A tyrosine near the start of the target chain offers the only aromatic ring in a binding site made largely of aliphatic and charged side chains. The target is a heavy-metal transporter from Bacilli, or possibly one domain of it, and the binder is a 121-residue nanobody.

Target sequence: MMKYLQIVVIDGMNCSRCASKVRNALEAEPTVSVKIVDLARGTVTFDADSKLTLTFLNQLLKNTKYTVTRDISI

Starting nanobody: EVQLVESGGGLVKPGGSLRLSCAASGFTVSRHLMAWFRQAPGKEREFVSAIISDGWTVYVDSVKGRFTISRDNAKNSLYLQMNSLRAEDTAVYYCAANIPDFSTGRYMVYWGQGTLVTVSS

Predicted starting complex, target first:
Amino acid sequence: MMKYLQIVVIDGMNCSRCASKVRNALEAEPTVSVKIVDLARGTVTFDADSKLTLTFLNQLLKNTKYTVTRDISI
Amino acid sequence: EVQLVESGGGLVKPGGSLRLSCAASGFTVSRHLMAWFRQAPGKEREFVSAIISDGWTVYVDSVKGRFTISRDNAKNSLYLQMNSLRAEDTAVYYCAANIPDFSTGRYMVYWGQGTLVTVSS
Repeated sequence: MMKYLQIVVIDGMNCSRCASKVRNALEAEPTVSVKIVDLARGTVTFDADSKLTLTFLNQLLKNTKYTVTRDISI
Repeated sequence: EVQLVESGGGLVKPGGSLRLSCAASGFTVSRHLMAWFRQAPGKEREFVSAIISDGWTVYVDSVKGRFTISRDNAKNSLYLQMNSLRAEDTAVYYCAANIPDFSTGRYMVYWGQGTLVTVSS
């Protein structure tokens, strides 16, 4: 694996089906692979071909109730 | 230059424990995302656990409650305490780091050479 790993805080993950919805939205970008959705902590761990900005991630989530607020893996 | 050297792998029976170590040089472990990955025979390398600069940790579900990632800033080292080991934990375990390359402005992922863990009766 040669990809860049990120851990981000996502607001709005307050339901049992949120993990699959968030995964599907983020993986609409073909280079993104979601590794963990932690509903209790409100975080998502993923890798991609390069470090992705909060702006880009929020564009992927634009039609959802989810918002990336912070990259904690910096 | 960045180096990561894993150690502590070996043969252990199911239910047993091992502690993996990763000695780092060329950068400060506590300032970067550090991770463990593993690769079982015939499979792709898979993410296991990470610790970030603030000390926050994440684990894949299959190891949560059994594995503990930690670091020792004085020794510039990363650890993986593996308890209640199972046959499916058999793999080569790799230490990894996200480190900026200041000459290009890009972040690079660096890997160690791996240490073999075999869980077998």

Every structure and outcome here is computed, by comparing predicted interfaces, and none is measured. Numbering runs sequentially along each chain, with no antibody scheme. All changes are in the binder, and each candidate is compared with its parent sequence, the best design up to that point.

Pro100, in the binder's CDR3 loop, has no steady contact with the target. Does p.Pro100Tyr enhance binding? Yes, it enhances predicted binding and is carried forward. The tyrosine makes no lasting contact either, so the contacts do not explain the gain.

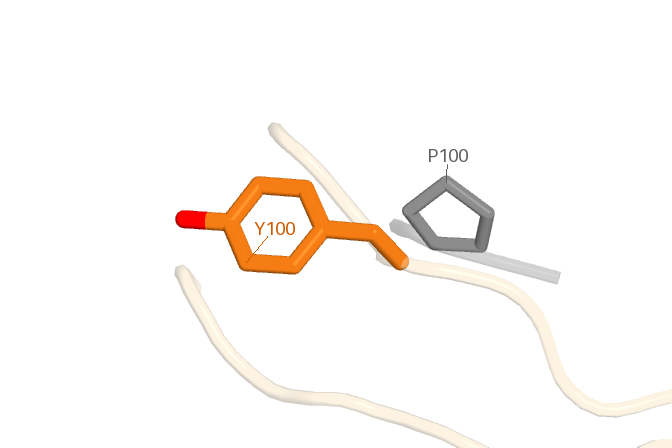
In this view of p.Pro100Tyr, the old side chain is gray and the new one orange, while target residues, blue in close-ups, are too distant to appear. Each close-up shows one of several predicted models, with close polar atoms joined by dashes; the text counts only contacts that most of the models share.

Nearby, binder Asn98 rests against target Tyr4 and hydrogen-bonds to the backbone of target Leu5. Is p.Asn98Phe worth synthesizing for tighter binding? Yes, the prediction suggests so, and it joins the parent sequence. Phe98 gives up the hydrogen bond and packs against both residues, while binder Leu33 loses target Ile7 and binder Val60 loses target Ile36. Covering an aromatic and an aliphatic side chain with a nonpolar ring probably outweighs those losses.

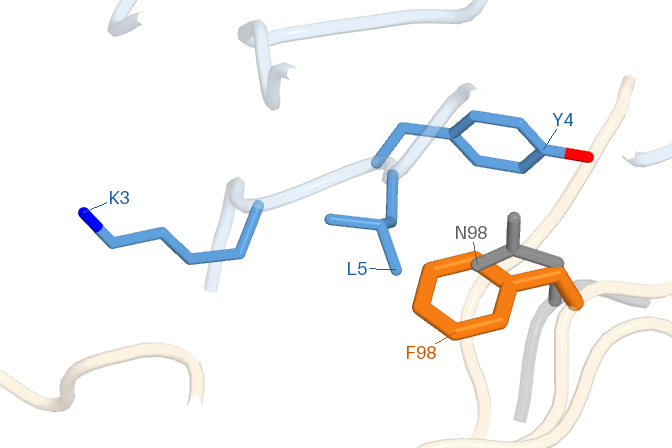
The p.Asn98Phe change is shown beside target Lys3, Tyr4 and Leu5.

Binder Thr28 has no stable partner, Ile52 lies against target Ile72 and Ser73, and Phe98 covers target Tyr4 and Leu5. Does p.Thr28Pro/p.Ile52Ala/p.Phe98Asn bind more tightly or more loosely than the parent sequence? Far more loosely, in the model. Ala52 only grazes target Ile72, and Asn98 regains its backbone hydrogen bond. Undoing the previous gain likely costs something, and the smaller side chain at 52 may add to it.

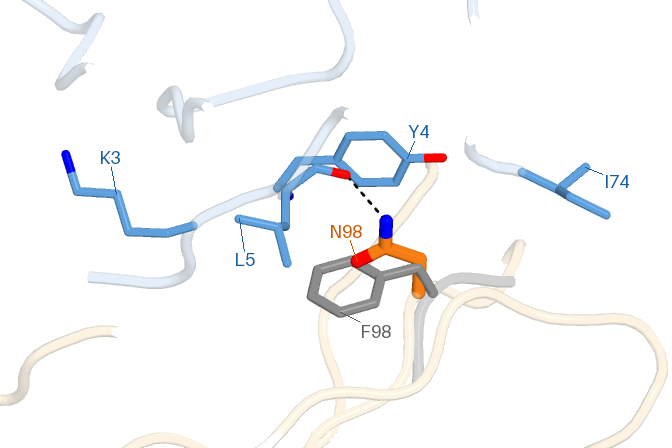
The p.Phe98Asn change appears with target Lys3, Tyr4, Leu5 and Ile74.

Binder Leu33 touches target Leu5 and Ser73, Ser53 brushes target Ile74, and Phe98 sits on target Tyr4 and Leu5. Does p.Leu33Phe/p.Ser53Phe/p.Phe98Tyr weaken the binder's hold? Yes, the predicted hold is greatly reduced. Yet Phe33 adds target Ile7, Phe53 settles against target Ile74, and Tyr98 hydrogen-bonds to the backbone of target Lys3. These contacts do not account for the loss, though the combined bulk may fit poorly.

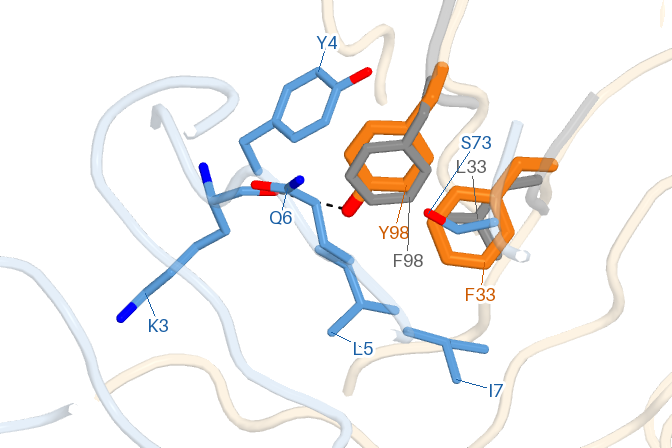
Target Lys3 through Ile7 and Ser73 are drawn around p.Leu33Phe/p.Phe98Tyr.

Is binding lower or higher after p.Ser53Pro, which replaces the CDR2 serine that skims target Ile74? Neither: it is predicted to be essentially the same, and the parent sequence stays. Pro53 only brushes target Ser73 and Ile74, which suggests that neither side chain contributes much here.

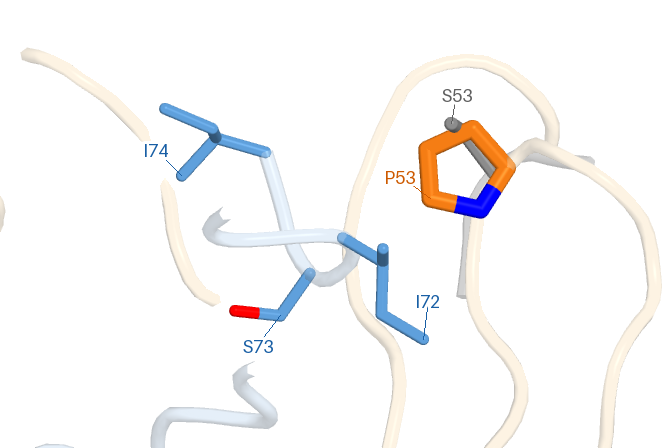
The p.Ser53Pro change is shown with target Ile72, Ser73 and Ile74.

Binder Leu33 meets target Leu5 and Ser73, Tyr59 grazes target Ile36, and Tyr107 leans on target Tyr4 and Lys51. Is p.Leu33Phe/p.Tyr59Arg/p.Tyr107Ile an improvement or a regression? A large regression in computed binding. Phe33 again reaches target Ile7, Arg59 remains peripheral, and Ile107 keeps the tyrosine's partners while adding a backbone hydrogen bond to target Tyr4. Nothing in these contacts explains the drop or singles out one change.

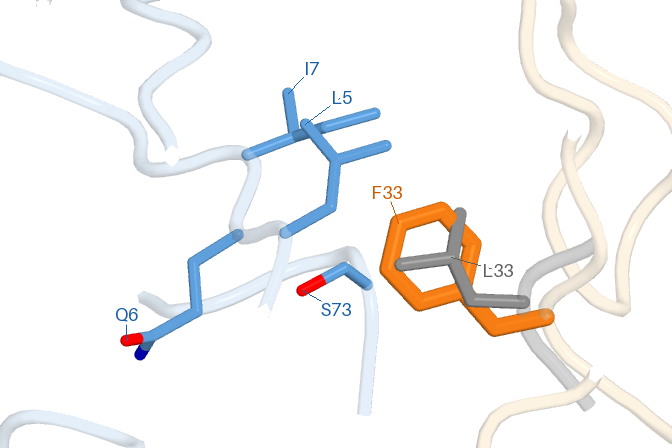
Target Leu5, Gln6, Ile7 and Ser73 accompany p.Leu33Phe.

Binder Leu33 and Ile52 share target Ser73 and also touch target Leu5 and Ile72, respectively, while Tyr107 meets target Tyr4 and Lys51. Does p.Leu33Ile/p.Ile52Leu/p.Tyr107Val enhance binding? No, it sharply reduces predicted binding. The nanobody cannot be placed reliably, so its new contacts are unknown. All three replacements are hydrophobic, which hints that shape matters as well as greasiness.

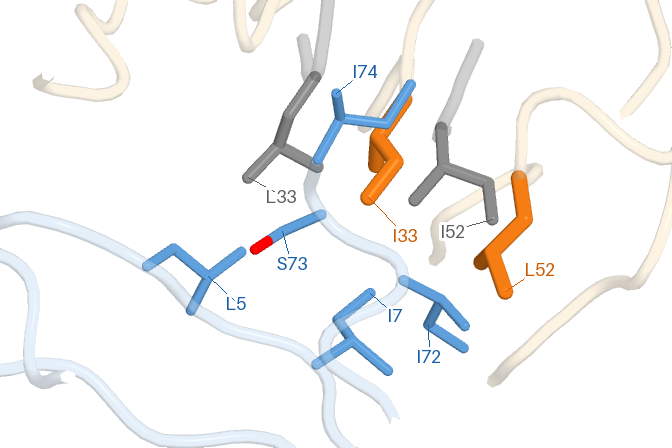
The p.Leu33Ile/p.Ile52Leu changes appear with target Leu5, Ile7, Ile72, Ser73 and Ile74.

Binder Ala50 just reaches target Leu5, Val58 nestles against target Ile7 and Ile36, and Phe98 covers target Tyr4 and Leu5. Is p.Ala50Trp/p.Val58Phe/p.Phe98Tyr worth making for a tighter grip? No, it is expected to bind far worse. No trustworthy arrangement of the complex emerges. Large rings in place of two small CDR2 side chains may keep the surfaces apart.

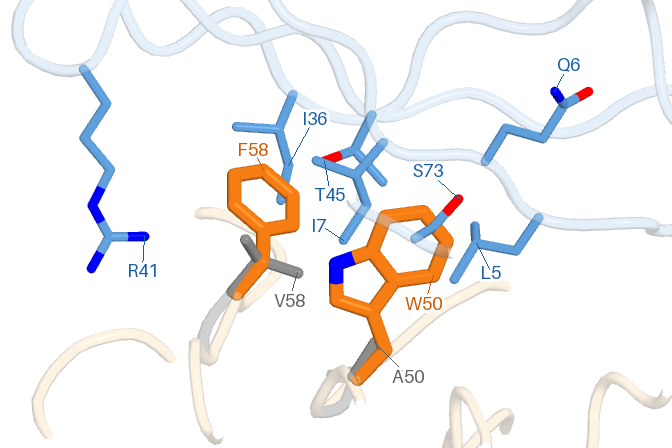
The p.Ala50Trp/p.Val58Phe changes are laid onto the parent sequence's pose, near target residues including Leu5, Ile7 and Ile36.

Does p.Val58Trp alone, replacing the valine that lies against target Ile7 and Ile36, make binding tighter or looser? Much looser, according to the prediction. The binding geometry is again uncertain, and this time a single change is responsible. The space beside those isoleucines probably suits a compact side chain, a reading that also fits the candidate carrying Phe58.

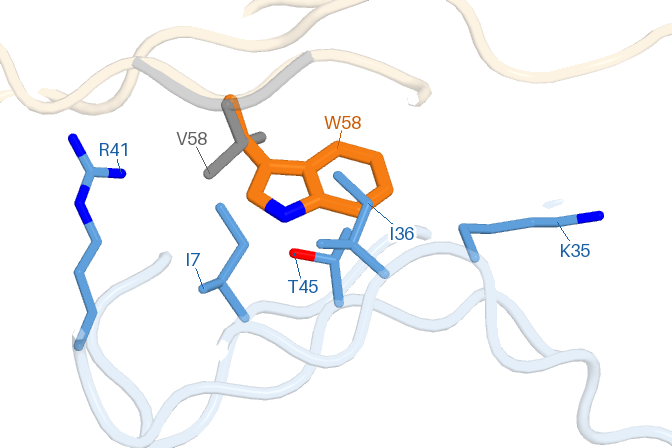
Overlaid on the parent sequence's pose, p.Val58Trp is shown with target Ile7, Lys35, Ile36, Arg41 and Thr45.

Binder Leu33 contacts target Leu5 and Ser73, Phe98 contacts target Tyr4 and Leu5, and Ile99 lightly touches that same tyrosine. Does p.Leu33Phe/p.Phe98Thr/p.Ile99Arg reduce the hold? Yes, the modelled hold falls steeply. The complex is too uncertain to read contacts from. Losing the ring at 98 is a plausible contributor, but its effect cannot be separated from the added bulk and charge.

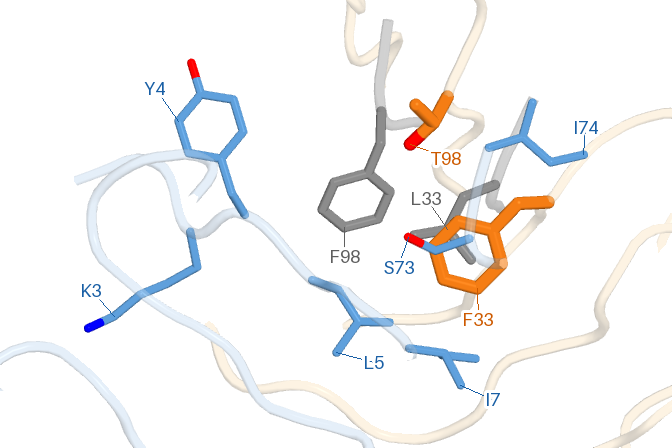
The p.Leu33Phe/p.Phe98Thr changes are drawn with target Lys3, Tyr4, Leu5, Ile7, Ser73 and Ile74.

Binder Ile99 makes only glancing contact with target Tyr4. Is binding lower or higher after p.Ile99Val? Lower, as computed. The shorter valine has no steady contact with the target. So little contact is lost that the isoleucine may matter more for supporting the shape of CDR3.

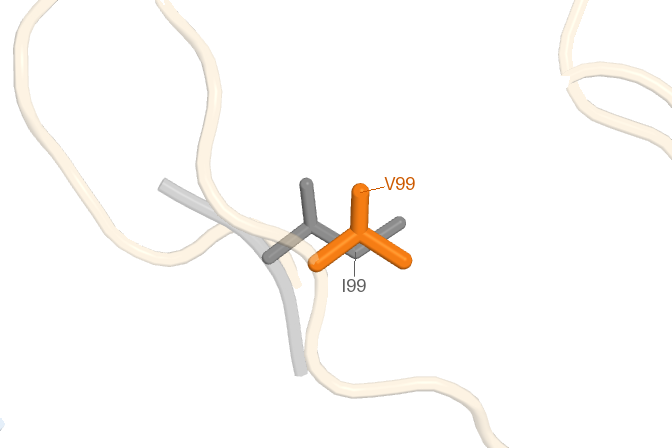
The p.Ile99Val change is shown with no target residue close enough to draw.

Binder Ser53 skims target Ile74, Trp56 lies across target Arg41, Thr43 and Ile72, and Val109 touches target Tyr4. Is p.Ser53Val/p.Trp56Tyr/p.Val109Trp a step forward or back? A step back in predicted binding. Val53 has no steady partner, Tyr56 adds hydrogen bonds to target Arg41 and Thr43, and Trp109 reaches target Met2, Leu5 and the Lys3 backbone. However, binder Phe47 loses target Lys35 and Thr45, and Phe98 loses target Leu5, so the new contacts may come at the expense of more useful packing.

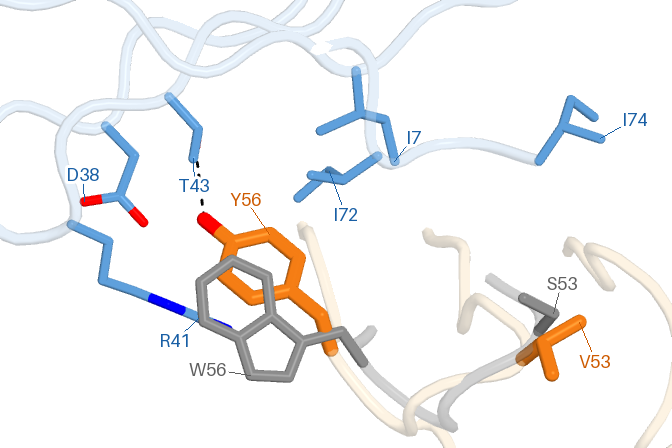
The p.Ser53Val/p.Trp56Tyr changes appear among target residues including Arg41, Thr43, Ile72 and Ile74.

Binder Tyr59 grazes target Ile36, while Phe98 and Tyr107 share target Tyr4 and also touch target Leu5 and Lys51, respectively. Does p.Tyr59Met/p.Phe98Leu/p.Tyr107Val strengthen binding? No, modelled binding is much weaker. Met59 and Val107 keep their predecessors' partners, but Leu98 loses target Tyr4 and binder Ile52 slips off target Ser73. Removing both rings from around the target's tyrosine is a likely cause.

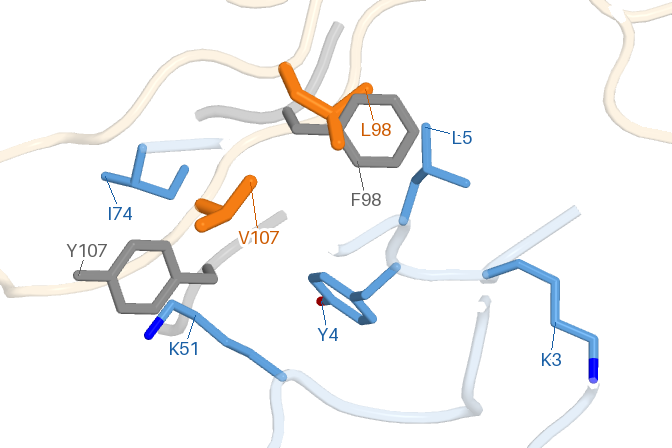
Target Lys3, Tyr4, Leu5, Lys51 and Ile74 are drawn with p.Phe98Leu/p.Tyr107Val.

Binder Leu33 rests on target Leu5 and Ser73, Trp56 spans target Arg41, Thr43 and Ile72, and Thr57 makes a backbone hydrogen bond to that arginine. Is p.Leu33Met/p.Trp56Leu/p.Thr57Ser worth synthesizing? Likely yes: predicted binding improves, and all three changes enter the parent sequence. Met33 adds target Ile7, while Leu56 keeps only target Arg41 and Ser57 has no steady contact. Elsewhere, binder Glu44 gains a salt bridge with target Lys3, and Tyr107 reaches target Ile74. Flexible, unbranched methionine may follow the hydrophobic surface more closely than leucine does.

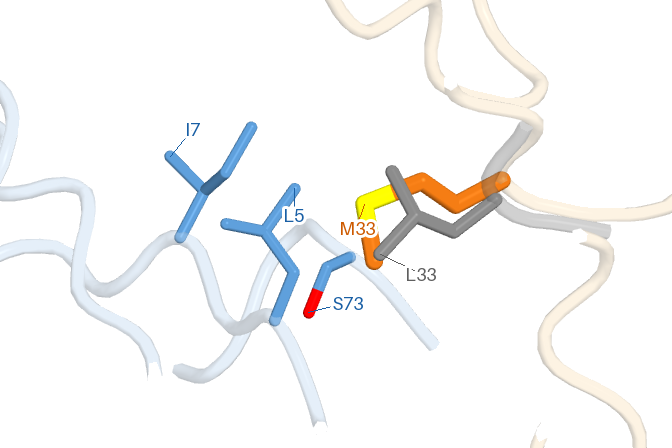
The p.Leu33Met change is shown against target Leu5, Ile7 and Ser73.

Binder Ile52 still presses on target Ile72 and Ser73. Does p.Ile52Ala bind more tightly or more loosely than the new parent sequence? Far more loosely, the prediction says. Alanine scarcely reaches target Ile72. Binder Glu44 loses its salt bridge and Tyr107 loses target Ile74, although Ser57 gains a backbone hydrogen bond to target Arg41 and Val109 meets target Met2. Isoleucine's bulk probably helps seat the binder, consistent with the earlier candidate carrying Ala52.

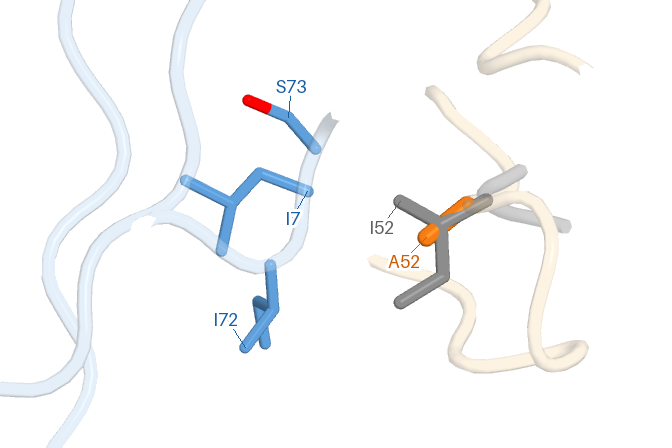
Target Ile7, Ile72 and Ser73 are drawn beside p.Ile52Ala.

Binder Ala35 and Met108 lightly touch target Leu5 and Tyr4, respectively, and Tyr107 lies against target Tyr4, Lys51 and Ile74. Does p.Ala35Asp/p.Tyr107Leu/p.Met108Asp loosen the hold? Yes, the computed hold is far weaker. No dependable bound arrangement is found. Carboxylates are costly to bury beside nonpolar side chains, and losing the ring at 107 may compound the problem.

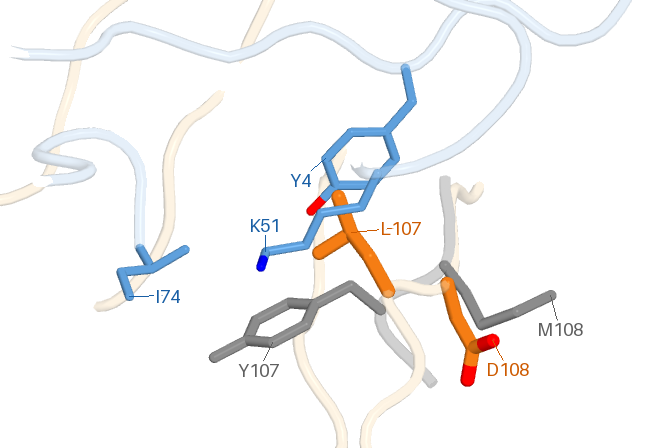
The p.Tyr107Leu/p.Met108Asp changes are placed on the parent sequence's pose beside target Tyr4, Lys51 and Ile74.

Binder Met33 touches target Leu5, Ile7 and Ser73. Is binding lower or higher after p.Met33Leu? Lower in the model, so methionine stays. Leucine keeps target Leu5 and Ser73 but loses Ile7. This isolates a benefit from Met33, probably its reach combined with flexibility: phenylalanine also reaches target Ile7, but appears only in combinations that fare badly.

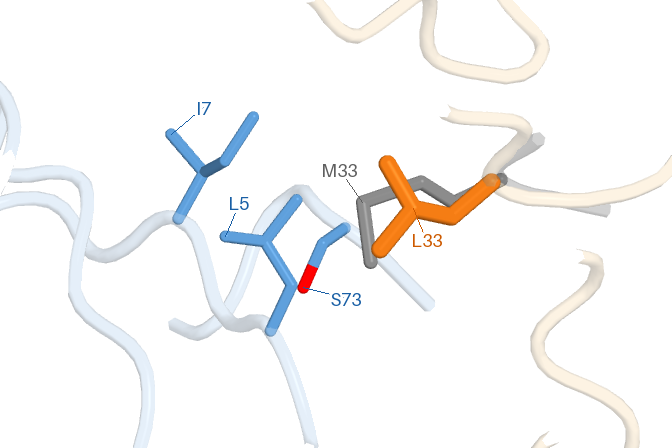
The p.Met33Leu change appears with target Leu5, Ile7 and Ser73.

The best design overall carries p.Leu33Met/p.Trp56Leu/p.Thr57Ser/p.Asn98Phe/p.Pro100Tyr. It ranks far above the start in predicted binding, and its interface is modelled with confidence.

Final nanobody: EVQLVESGGGLVKPGGSLRLSCAASGFTVSRHMMAWFRQAPGKEREFVSAIISDGLSVYVDSVKGRFTISRDNAKNSLYLQMNSLRAEDTAVYYCAAFIYDFSTGRYMVYWGQGTLVTVSS

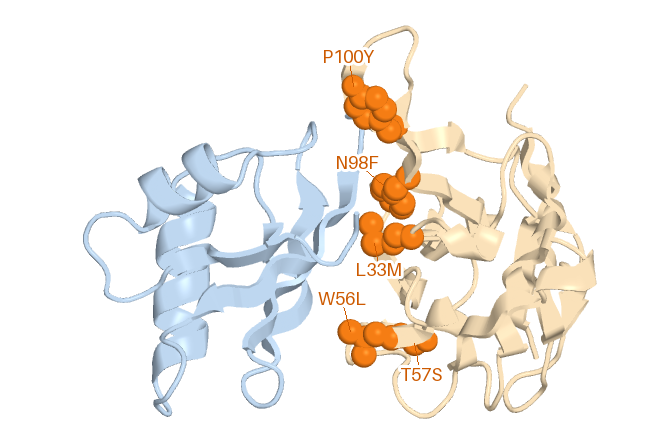
The whole final complex shows the target in pale blue and the binder in pale orange, with side chains that differ from the start as orange spheres.

Against this target, the predictions favor well-fitted hydrophobic packing over extra hydrogen bonds. The clearest preferences in the binder are phenylalanine at 98 against target Tyr4 and Leu5, flexible methionine at 33 across target Leu5, Ile7 and Ser73, isoleucine at 52 against target Ile72, and compact valine at 58 beside target Ile7 and Ile36. Binder Ile99 and Tyr100 are favored too, despite little direct contact. A ring at 107 looks useful beside target Tyr4, although that position, like 56 and 57, is never changed alone. The framework completes the modelled interface, with Phe47 on target Leu5, Lys35 and Thr45, and Phe37, Trp111 and acidic Glu44 around target Lys3.

The predictions disfavor trimming binder positions 52 or 99 and putting tryptophan at 58. With less certainty, since the changes come in groups, they also argue against adding several bulky rings at once, replacing the rings around target Tyr4 with smaller side chains, and placing acidic residues at 35 and 108.